# Side-chain replacements in a nanobody designed against a putative transcriptional regulator

The target was a putative transcriptional regulator from Hyphomicrobiales: MSRLRQILGRNLRLARNRLKLSQEVLAGESGVDRTYVSGIERGLRNPSVDLIEKLAGALGVTAADLITDPAPESLRRKPDEDAEAEASG

The starting nanobody, numbered sequentially along its chain, was: ELQLVESGGGLVQAGGSLTVSCAASGRTSSIRVMGWSRQAPGKERELVAVIFGSGSTYYADTVKGRFTISRDNAKNTLYLQMNSLKPEDTAMYYCAALVGPPPISVYWGQGTQVTVSG

Folding the sequences together gives this model.
Amino acid sequence: MSRLRQILGRNLRLARNRLKLSQEVLAGESGVDRTYVSGIERGLRNPSVDLIEKLAGALGVTAADLITDPAPESLRRKPDEDAEAEASG
Amino acid sequence: ELQLVESGGGLVQAGGSLTVSCAASGRTSSIRVMGWSRQAPGKERELVAVIFGSGSTYYADTVKGRFTISRDNAKNTLYLQMNSLKPEDTAMYYCAALVGPPPISVYWGQGTQVTVSG
């Protein structure tokens, strides 16, 4: 499994989940099939650069942003911020 | 650093209207997507509406046709116009913003309470 597939899937899932967007909503905005979005988030797909740009466009970011490894500290749940934002809250 | 401050919440009778606002300050040029979520007591936080960078909007089925999201880019302010309010719309309403550049991050405000009685 490509390291870039893992980074892309993680960035996409984190951004989507923190905005409370379903995969269907992101798929609709990006013009990408929902099942393909699911596969990308799980690291199971090898999307074209054009498809990565579609996903980035939906989020208003660049393709480079989506394939930049997030800092481990930015992913770590903080009691005050992430607990308030997560579904269990 | 981005800060989001919600305002405009309050008590309103069922069938009434209310507009809540979210003022953004700081890294406002980094904002890419904005939206509203809400959390009723004992419930999970749920998406209400989002406005994407393209200007496209999305609404949860439970509010579609009654709520309108908009933003004023000059004022860096997000709005939610809520019409035909129902008791089940009672919740803390939170503003969220996705920012770049990497790492991609989402910021939340502290929320504004909307209470619908009757």

However plausible, the structures and binding effects described here were computed, not measured.

## Round 1. R32Y, V33I and S54R

Versus the starting design, which served as the first reference, the R32Y/V33I/S54R variant was predicted to be much the weaker binder. In CDR1, R32 had rested against target G60 and V61, and V33 against target L19 and L59, while S54 in CDR2 had hydrogen-bonded to target E29. The variant could not be placed reliably, and no single replacement could be blamed.

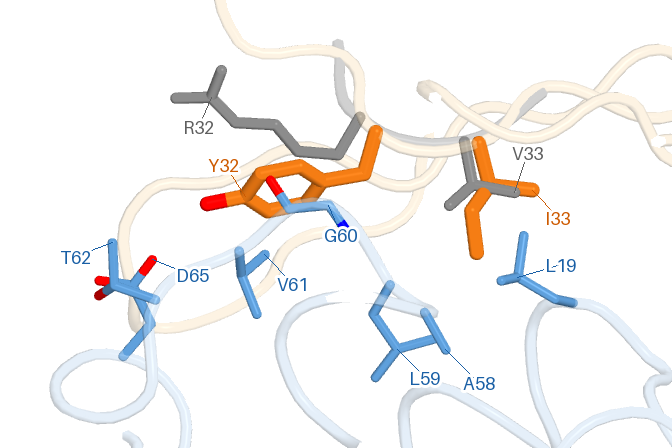
V33I and R32Y, overlaid on the reference pose near target L19, L59, G60 and V61, with old side chains gray, new ones orange and target residues blue. These views use one predicted model apiece and draw its polar contacts as dashes; the discussion ignores those that don't recur across predictions.

## Round 2. R32P, P102L and P103E

With R32P, P102L and P103E made, binding was expected to be far poorer. The CDR3 prolines had lain against the target, P102 at D65 and T68, and P103 at P70 and S74. No dependable pose emerged. Removing prolines from one loop and adding one to another may have disturbed both.

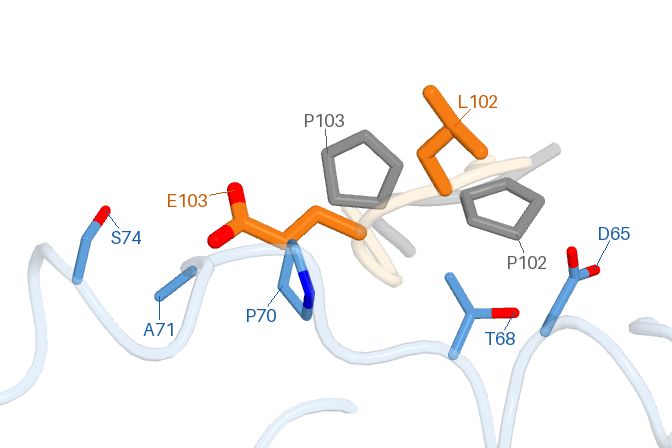
P102L and P103E beside target D65, T68, P70 and S74.

## Round 3. P102N and I104L

Introducing P102N and I104L gave a steep decline in predicted binding. I104 in CDR3 had packed against target V61 and D65. Leucine is similarly hydrophobic but branches differently and may have fitted less well, although the uncertain pose and the accompanying P102N left this unresolved.

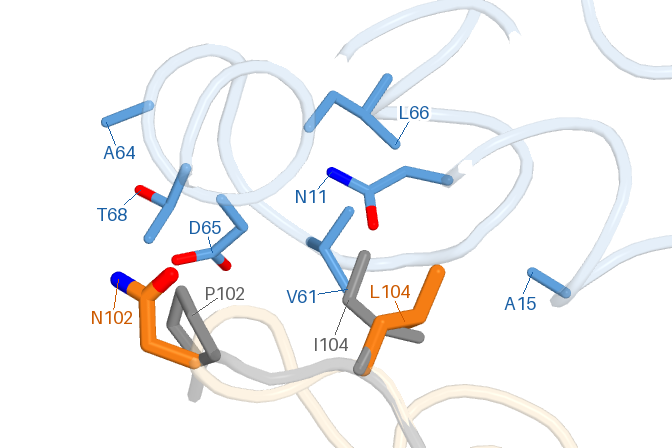
P102N and I104L, overlaid on the reference pose near target V61, D65, L66 and T68.

## Round 4. R32I and Y58M

For the R32I/Y58M variant, the modelled strength of binding shrank greatly. The binder gave up both the long arginine along the target's G60–V61 loop and the CDR2 ring against target V25, and found no convincing position. Either loss could have been responsible.

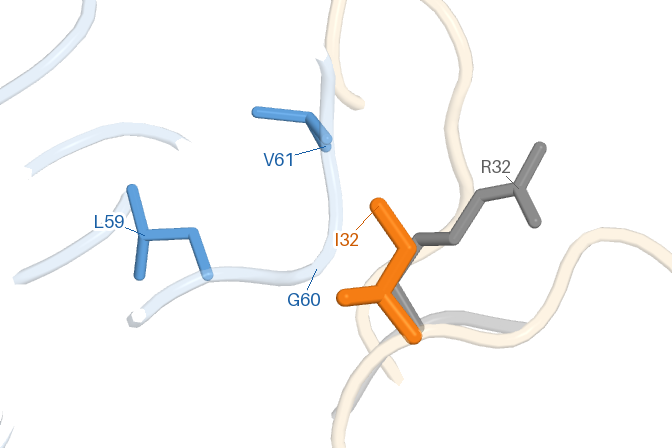
R32I, overlaid on the reference pose near target L59, G60 and V61.

## Round 5. T57I and P102S

Predicted affinity after T57I and P102S stood about level with that of the reference, which was retained. Binder position 57 in CDR2 made no lasting contact with either side chain. S102 lost the proline's packing against target D65 and T68, suggesting that these contacts were dispensable.

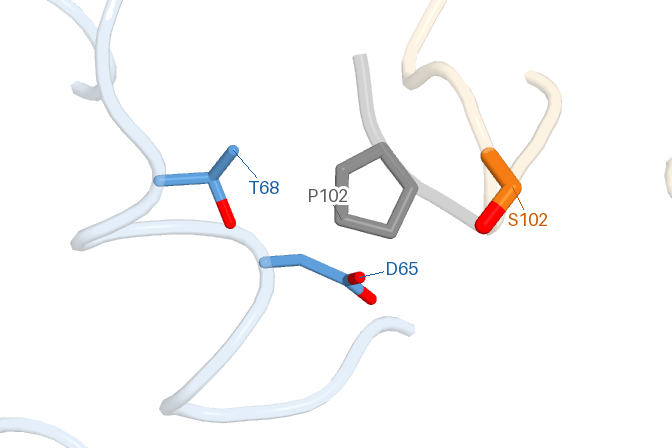
P102S beside target D65 and T68.

## Round 6. S56T, Y58F and P102E

The S56T/Y58F/P102E variant was set against the reference, and its computed binding was found to be far inferior. S56 had hydrogen-bonded to target E29, and Y58 had touched target V25. A glutamate at binder position 102 might have been repelled by target D65, but there was no trustworthy pose in which to check this.

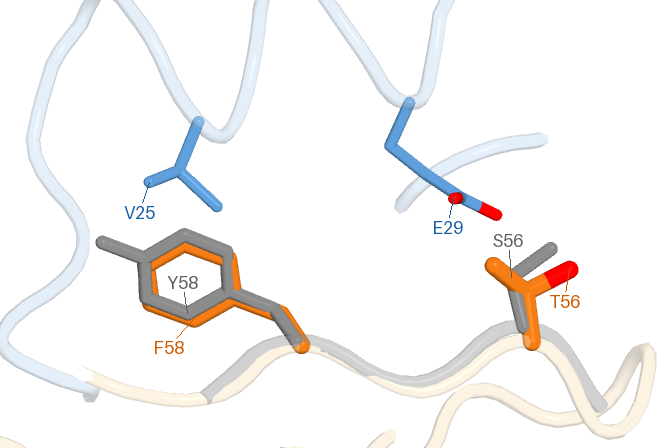
S56T and Y58F, overlaid on the reference pose near target V25 and E29.

## Round 7. G100V

Versus the reference, the G100V variant was predicted to be the stronger binder. The CDR3 glycine had made no steady contact, whereas valine packed against target V61, and binder R32 gained a hydrogen bond to the backbone of target G60. The gain belonged to this single replacement, probably because it covered hydrophobic surface on the target loop. The variant became the reference.

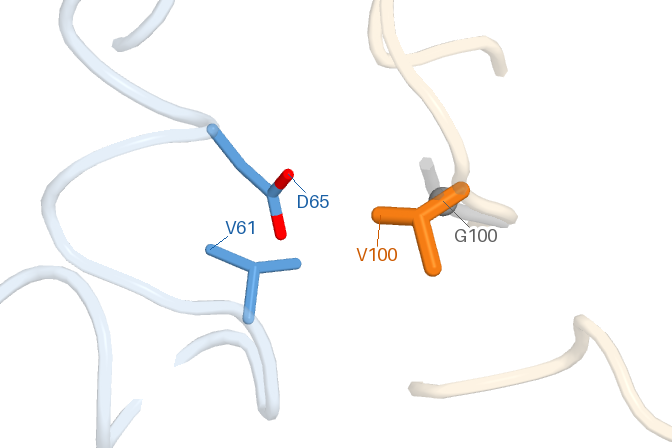
G100V beside target V61 and D65.

## Round 8. Y58H and P102G

With Y58H and P102G made, binding was expected to be better, and both were carried forward. H58 kept a ring against target V25, while G102 only grazed target D65. Binder V100 now reached D65 too, although I104 lost contact with target V61. Glycine may have let CDR3 settle differently, but its contribution could not be separated from that of histidine.

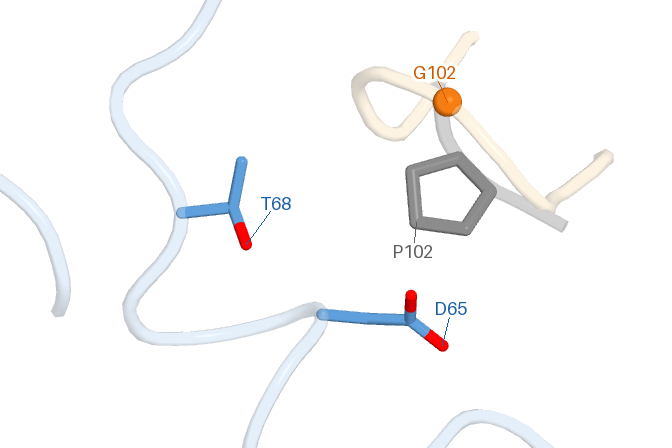
P102G beside target D65 and T68.

## Round 9. T57I, P101D and P103Y

Introducing T57I, P101D and P103Y gave an improvement in predicted binding, and all three entered the reference. Where P103 had touched only target P70, tyrosine spread across T68, D69, P70 and A71, and binder I104 regained target V61. Neither I57 nor D101 made steady contact. The broad ring offered the most visible explanation, although P101D might also have reshaped CDR3.

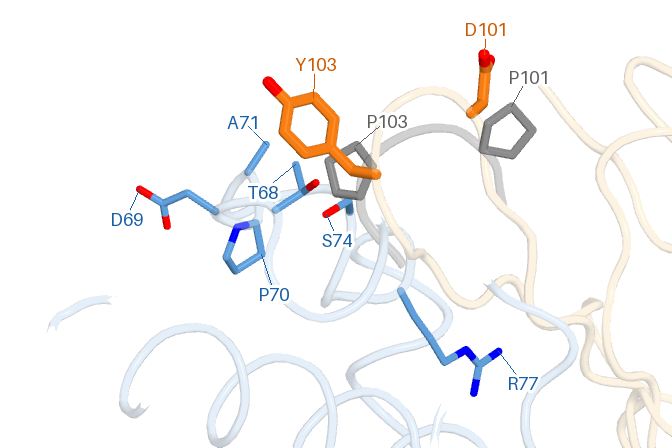
P103Y and P101D near target T68, D69, P70, A71 and R77.

## Round 10. L98Y and I104L

For the L98Y/I104L variant, the modelled strength of binding fell sharply. L98 in CDR3 had sat against the target's helical A15 and L19, and I104 against its V61, D65 and L66. The variant had no reliable pose. Tyrosine may have been too large or polar for the leucine's site, with I104L possibly adding to the cost.

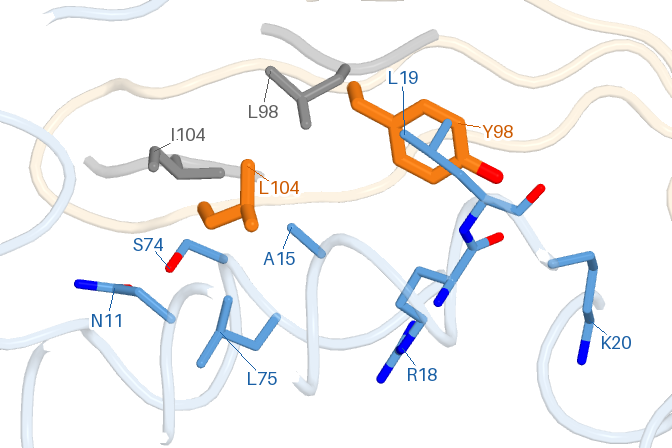
L98Y and I104L, overlaid on the reference pose near target N11, A15, R18 and L19.

## Round 11. F52M and Y103R

Predicted affinity after F52M and Y103R stood roughly level with that of the reference, and neither was kept. M52 preserved the phenylalanine's contacts with target L21, V25 and E29 and added A58. R103 packed only against target P70 and lay near the like-charged R77. As the pose shifted, binder S54 formed backbone hydrogen bonds with target G57 and A58, and binder H58 bonded to target E29. Gains in CDR2 may have offset losses in CDR3.

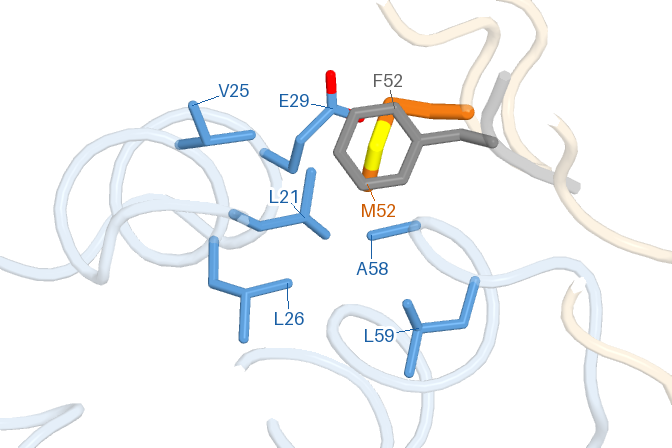
F52M among target L21, V25, E29 and A58.

## Round 12. F52H and S54T

When the F52H/S54T variant was set against the reference, its computed binding proved far inferior. No credible pose was obtained. The more polar histidine may have suited target L21 and V25 poorly, or threonine may have disrupted the hydrogen bond from binder position 54 to target E29.

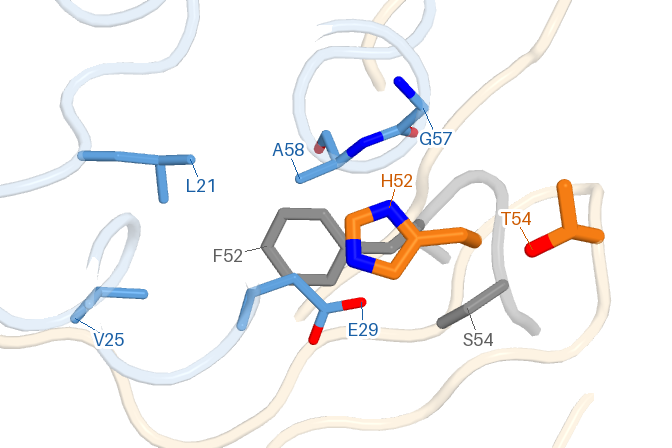
F52H and S54T near target L21, V25, E29 and A58.

## Round 13. V33L and Y107E

Versus the reference, the V33L/Y107E variant was predicted to be about as good a binder, and it was not adopted. L33 touched target L19 and L59 as valine had, and binder L98 gained contact with L59. Binder position 107 made no steady contact before or after. The site evidently had room for a slightly larger aliphatic residue at position 33.

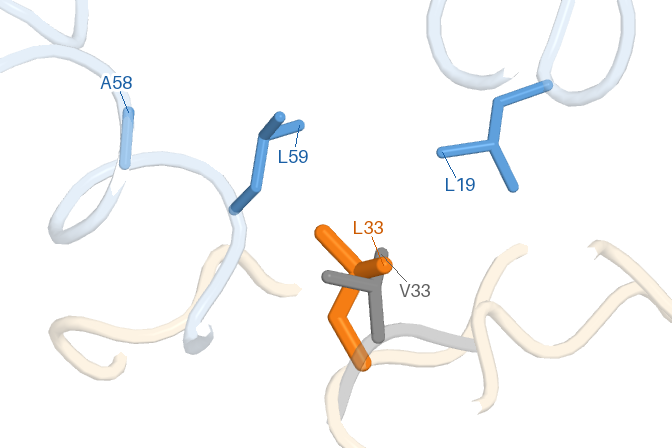
V33L beside target L19, A58 and L59.

## Round 14. L98I

With L98I made, binding was expected to be poorer. Isoleucine kept target L19 but exchanged A15 for L59. Binder V33 also lost target L19, and framework W108 lost both its hydrogen bond to the backbone of target R18 and its packing against K20. Moving the side-chain branch closer to the backbone thus appeared to unsettle neighbouring contacts.

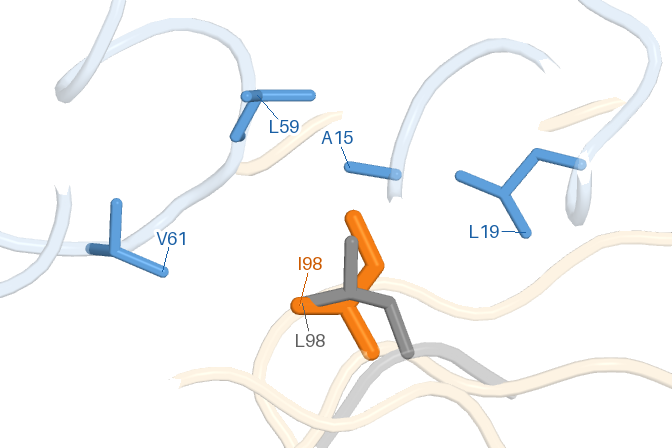
L98I among target A15, L19, L59 and V61.

## Round 15. V100Y, G102S and S105G

Introducing V100Y, G102S and S105G gave a decline in predicted binding. Y100 kept target V61 and D65 and added a hydrogen bond to the latter; S102 merely brushed target T68, and G105 made no steady contact. The pose shifted, however, with binder R32 and I104 both losing V61, and I104 also losing D65. The new bond apparently did not repay the lost packing.

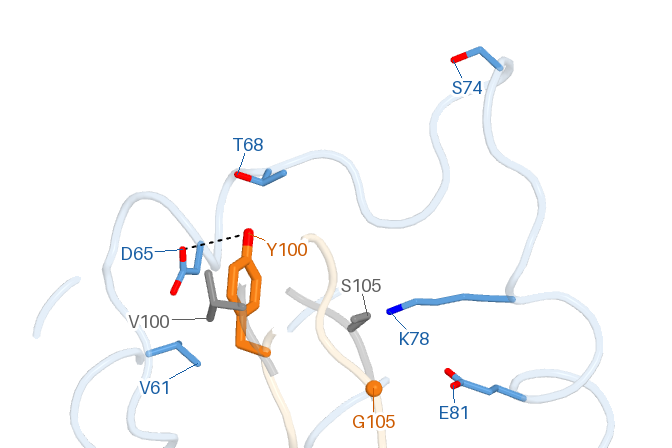
V100Y and S105G with target V61, D65, T68 and S74.

## Round 16. Y103G and S105P

For the Y103G/S105P variant, the modelled strength of binding persisted at about the same level, and the reference stayed. Glycine gave up the tyrosine's contacts with target T68 to A71, and P105 made no lasting ones. In a shifted pose, binder I104 left target D65 and L66 and reached A15. The ring at binder position 103 therefore seemed inessential, at least alongside P105.

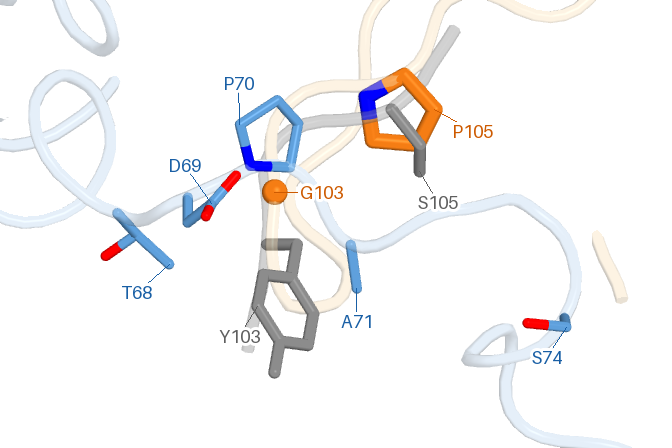
Y103G and S105P with target T68, D69, P70 and A71.

## Round 17. L98F

Predicted affinity after L98F stood far below that of the reference. The leucine's packing against target A15 and L19 gave way to no dependable arrangement. Because phenylalanine lacks tyrosine's hydroxyl, and isoleucine had also fared worse, size and shape seemed to matter here beyond hydrophobicity alone.

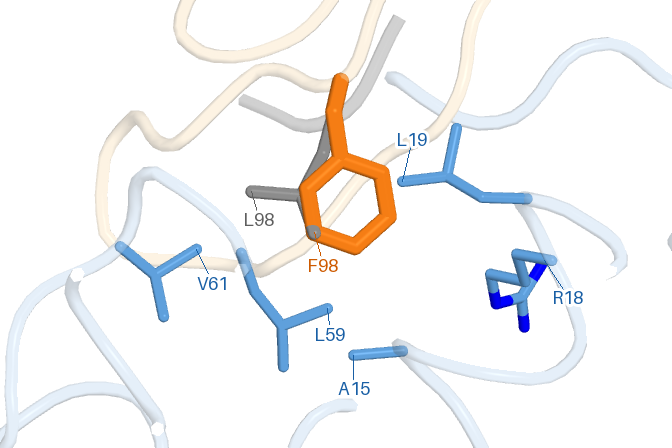
L98F among target A15, R18, L19 and L59.

## Round 18. F52I

The F52I variant was compared with the reference, and its computed binding was found to be inferior. Isoleucine retained target L21 and E29 but not V25, and framework L47 lost L21. A new hydrogen bond from binder H58 to target E29 did not compensate. Phenylalanine and methionine had both spanned L21 and V25, suggesting a need for hydrophobic reach.

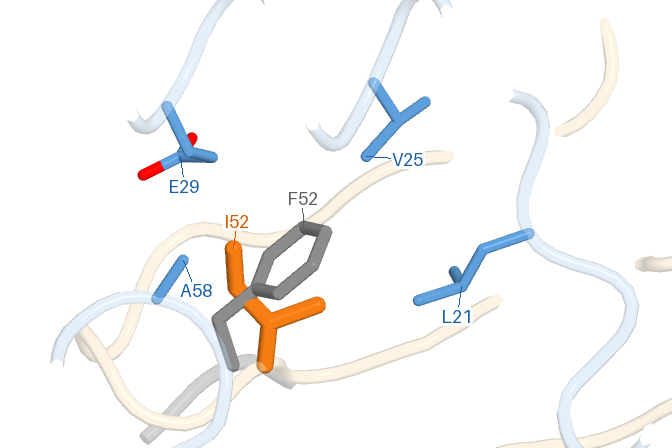
F52I beside target L21, V25, E29 and A58.

## Round 19. S56G, G102P and S105K

Versus the reference, the S56G/G102P/S105K variant was predicted to be the stronger binder, and all three replacements were kept. G56 lost the serine's hydrogen bond to target E29, and neither P102 nor K105 made steady contact. In the shifted pose, target A58 gained packing from binder F52 and a backbone hydrogen bond with S54, while binder I104 lost target V61. Glycine may have let CDR2 sit closer, but the replaced residues' own contacts did not explain the gain.

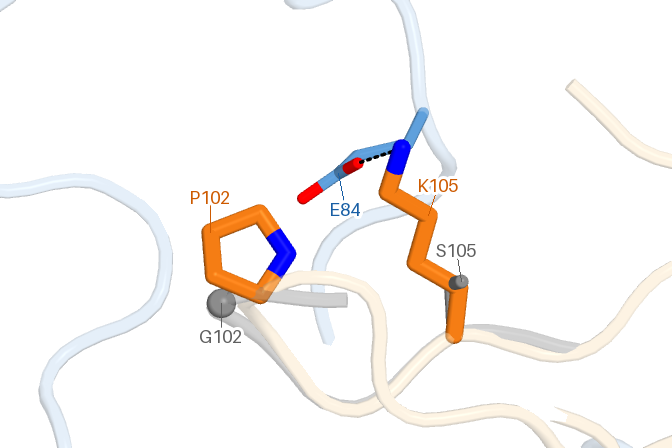
S105K and G102P with target E84, the previous binder overlaid on the new pose.

## The resulting design and the target's preferences

The best design overall came from round 19: ELQLVESGGGLVQAGGSLTVSCAASGRTSSIRVMGWSRQAPGKERELVAVIFGSGGIHYADTVKGRFTISRDNAKNTLYLQMNSLKPEDTAMYYCAALVVDPYIKVYWGQGTQVTVSG

It carried S56G, T57I, Y58H, G100V, P101D, P103Y and S105K, with position 102 returned to proline. Its interface was modelled with confidence, and it was predicted to bind far better than the starting nanobody.

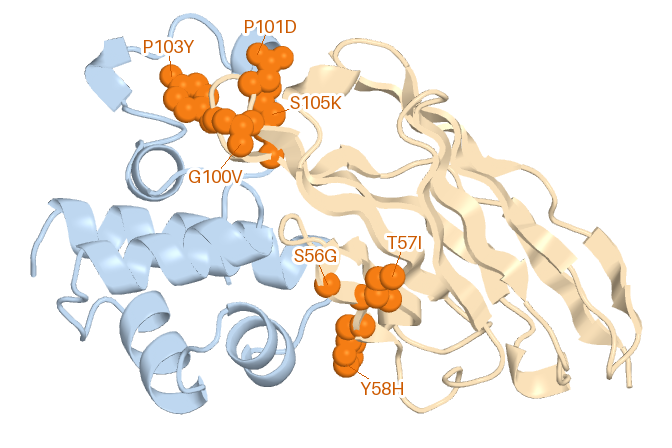
The whole final complex, with the target pale blue, the binder pale orange and side chains differing from the start as orange spheres.

The predictions favored a binder that covered the target's hydrophobic residues with closely fitting side chains. The clearest cases were leucine at binder position 98 against target A15 and L19, valine at 100 against target V61, and phenylalanine, or perhaps methionine, at 52 across target L21 and V25. Valine or leucine served at 33, against target L19 and L59. Binder R32, S54 and I104 seemed worth retaining, although they were only ever replaced alongside other residues. Binder R45, L47, V50, V106 and W108 covered target R18 to L21 and went untested.

The predictions allowed more freedom at binder positions 57, 102, 103, 105 and 107, although some combinations involving them fared badly. They disfavored an aromatic or β-branched residue at 98, a shorter branched one at 52 and, less certainly, histidine at 52 or tyrosine at 100. Overall, they favored preserving the hydrophobic packing over adding a hydrogen bond at its expense.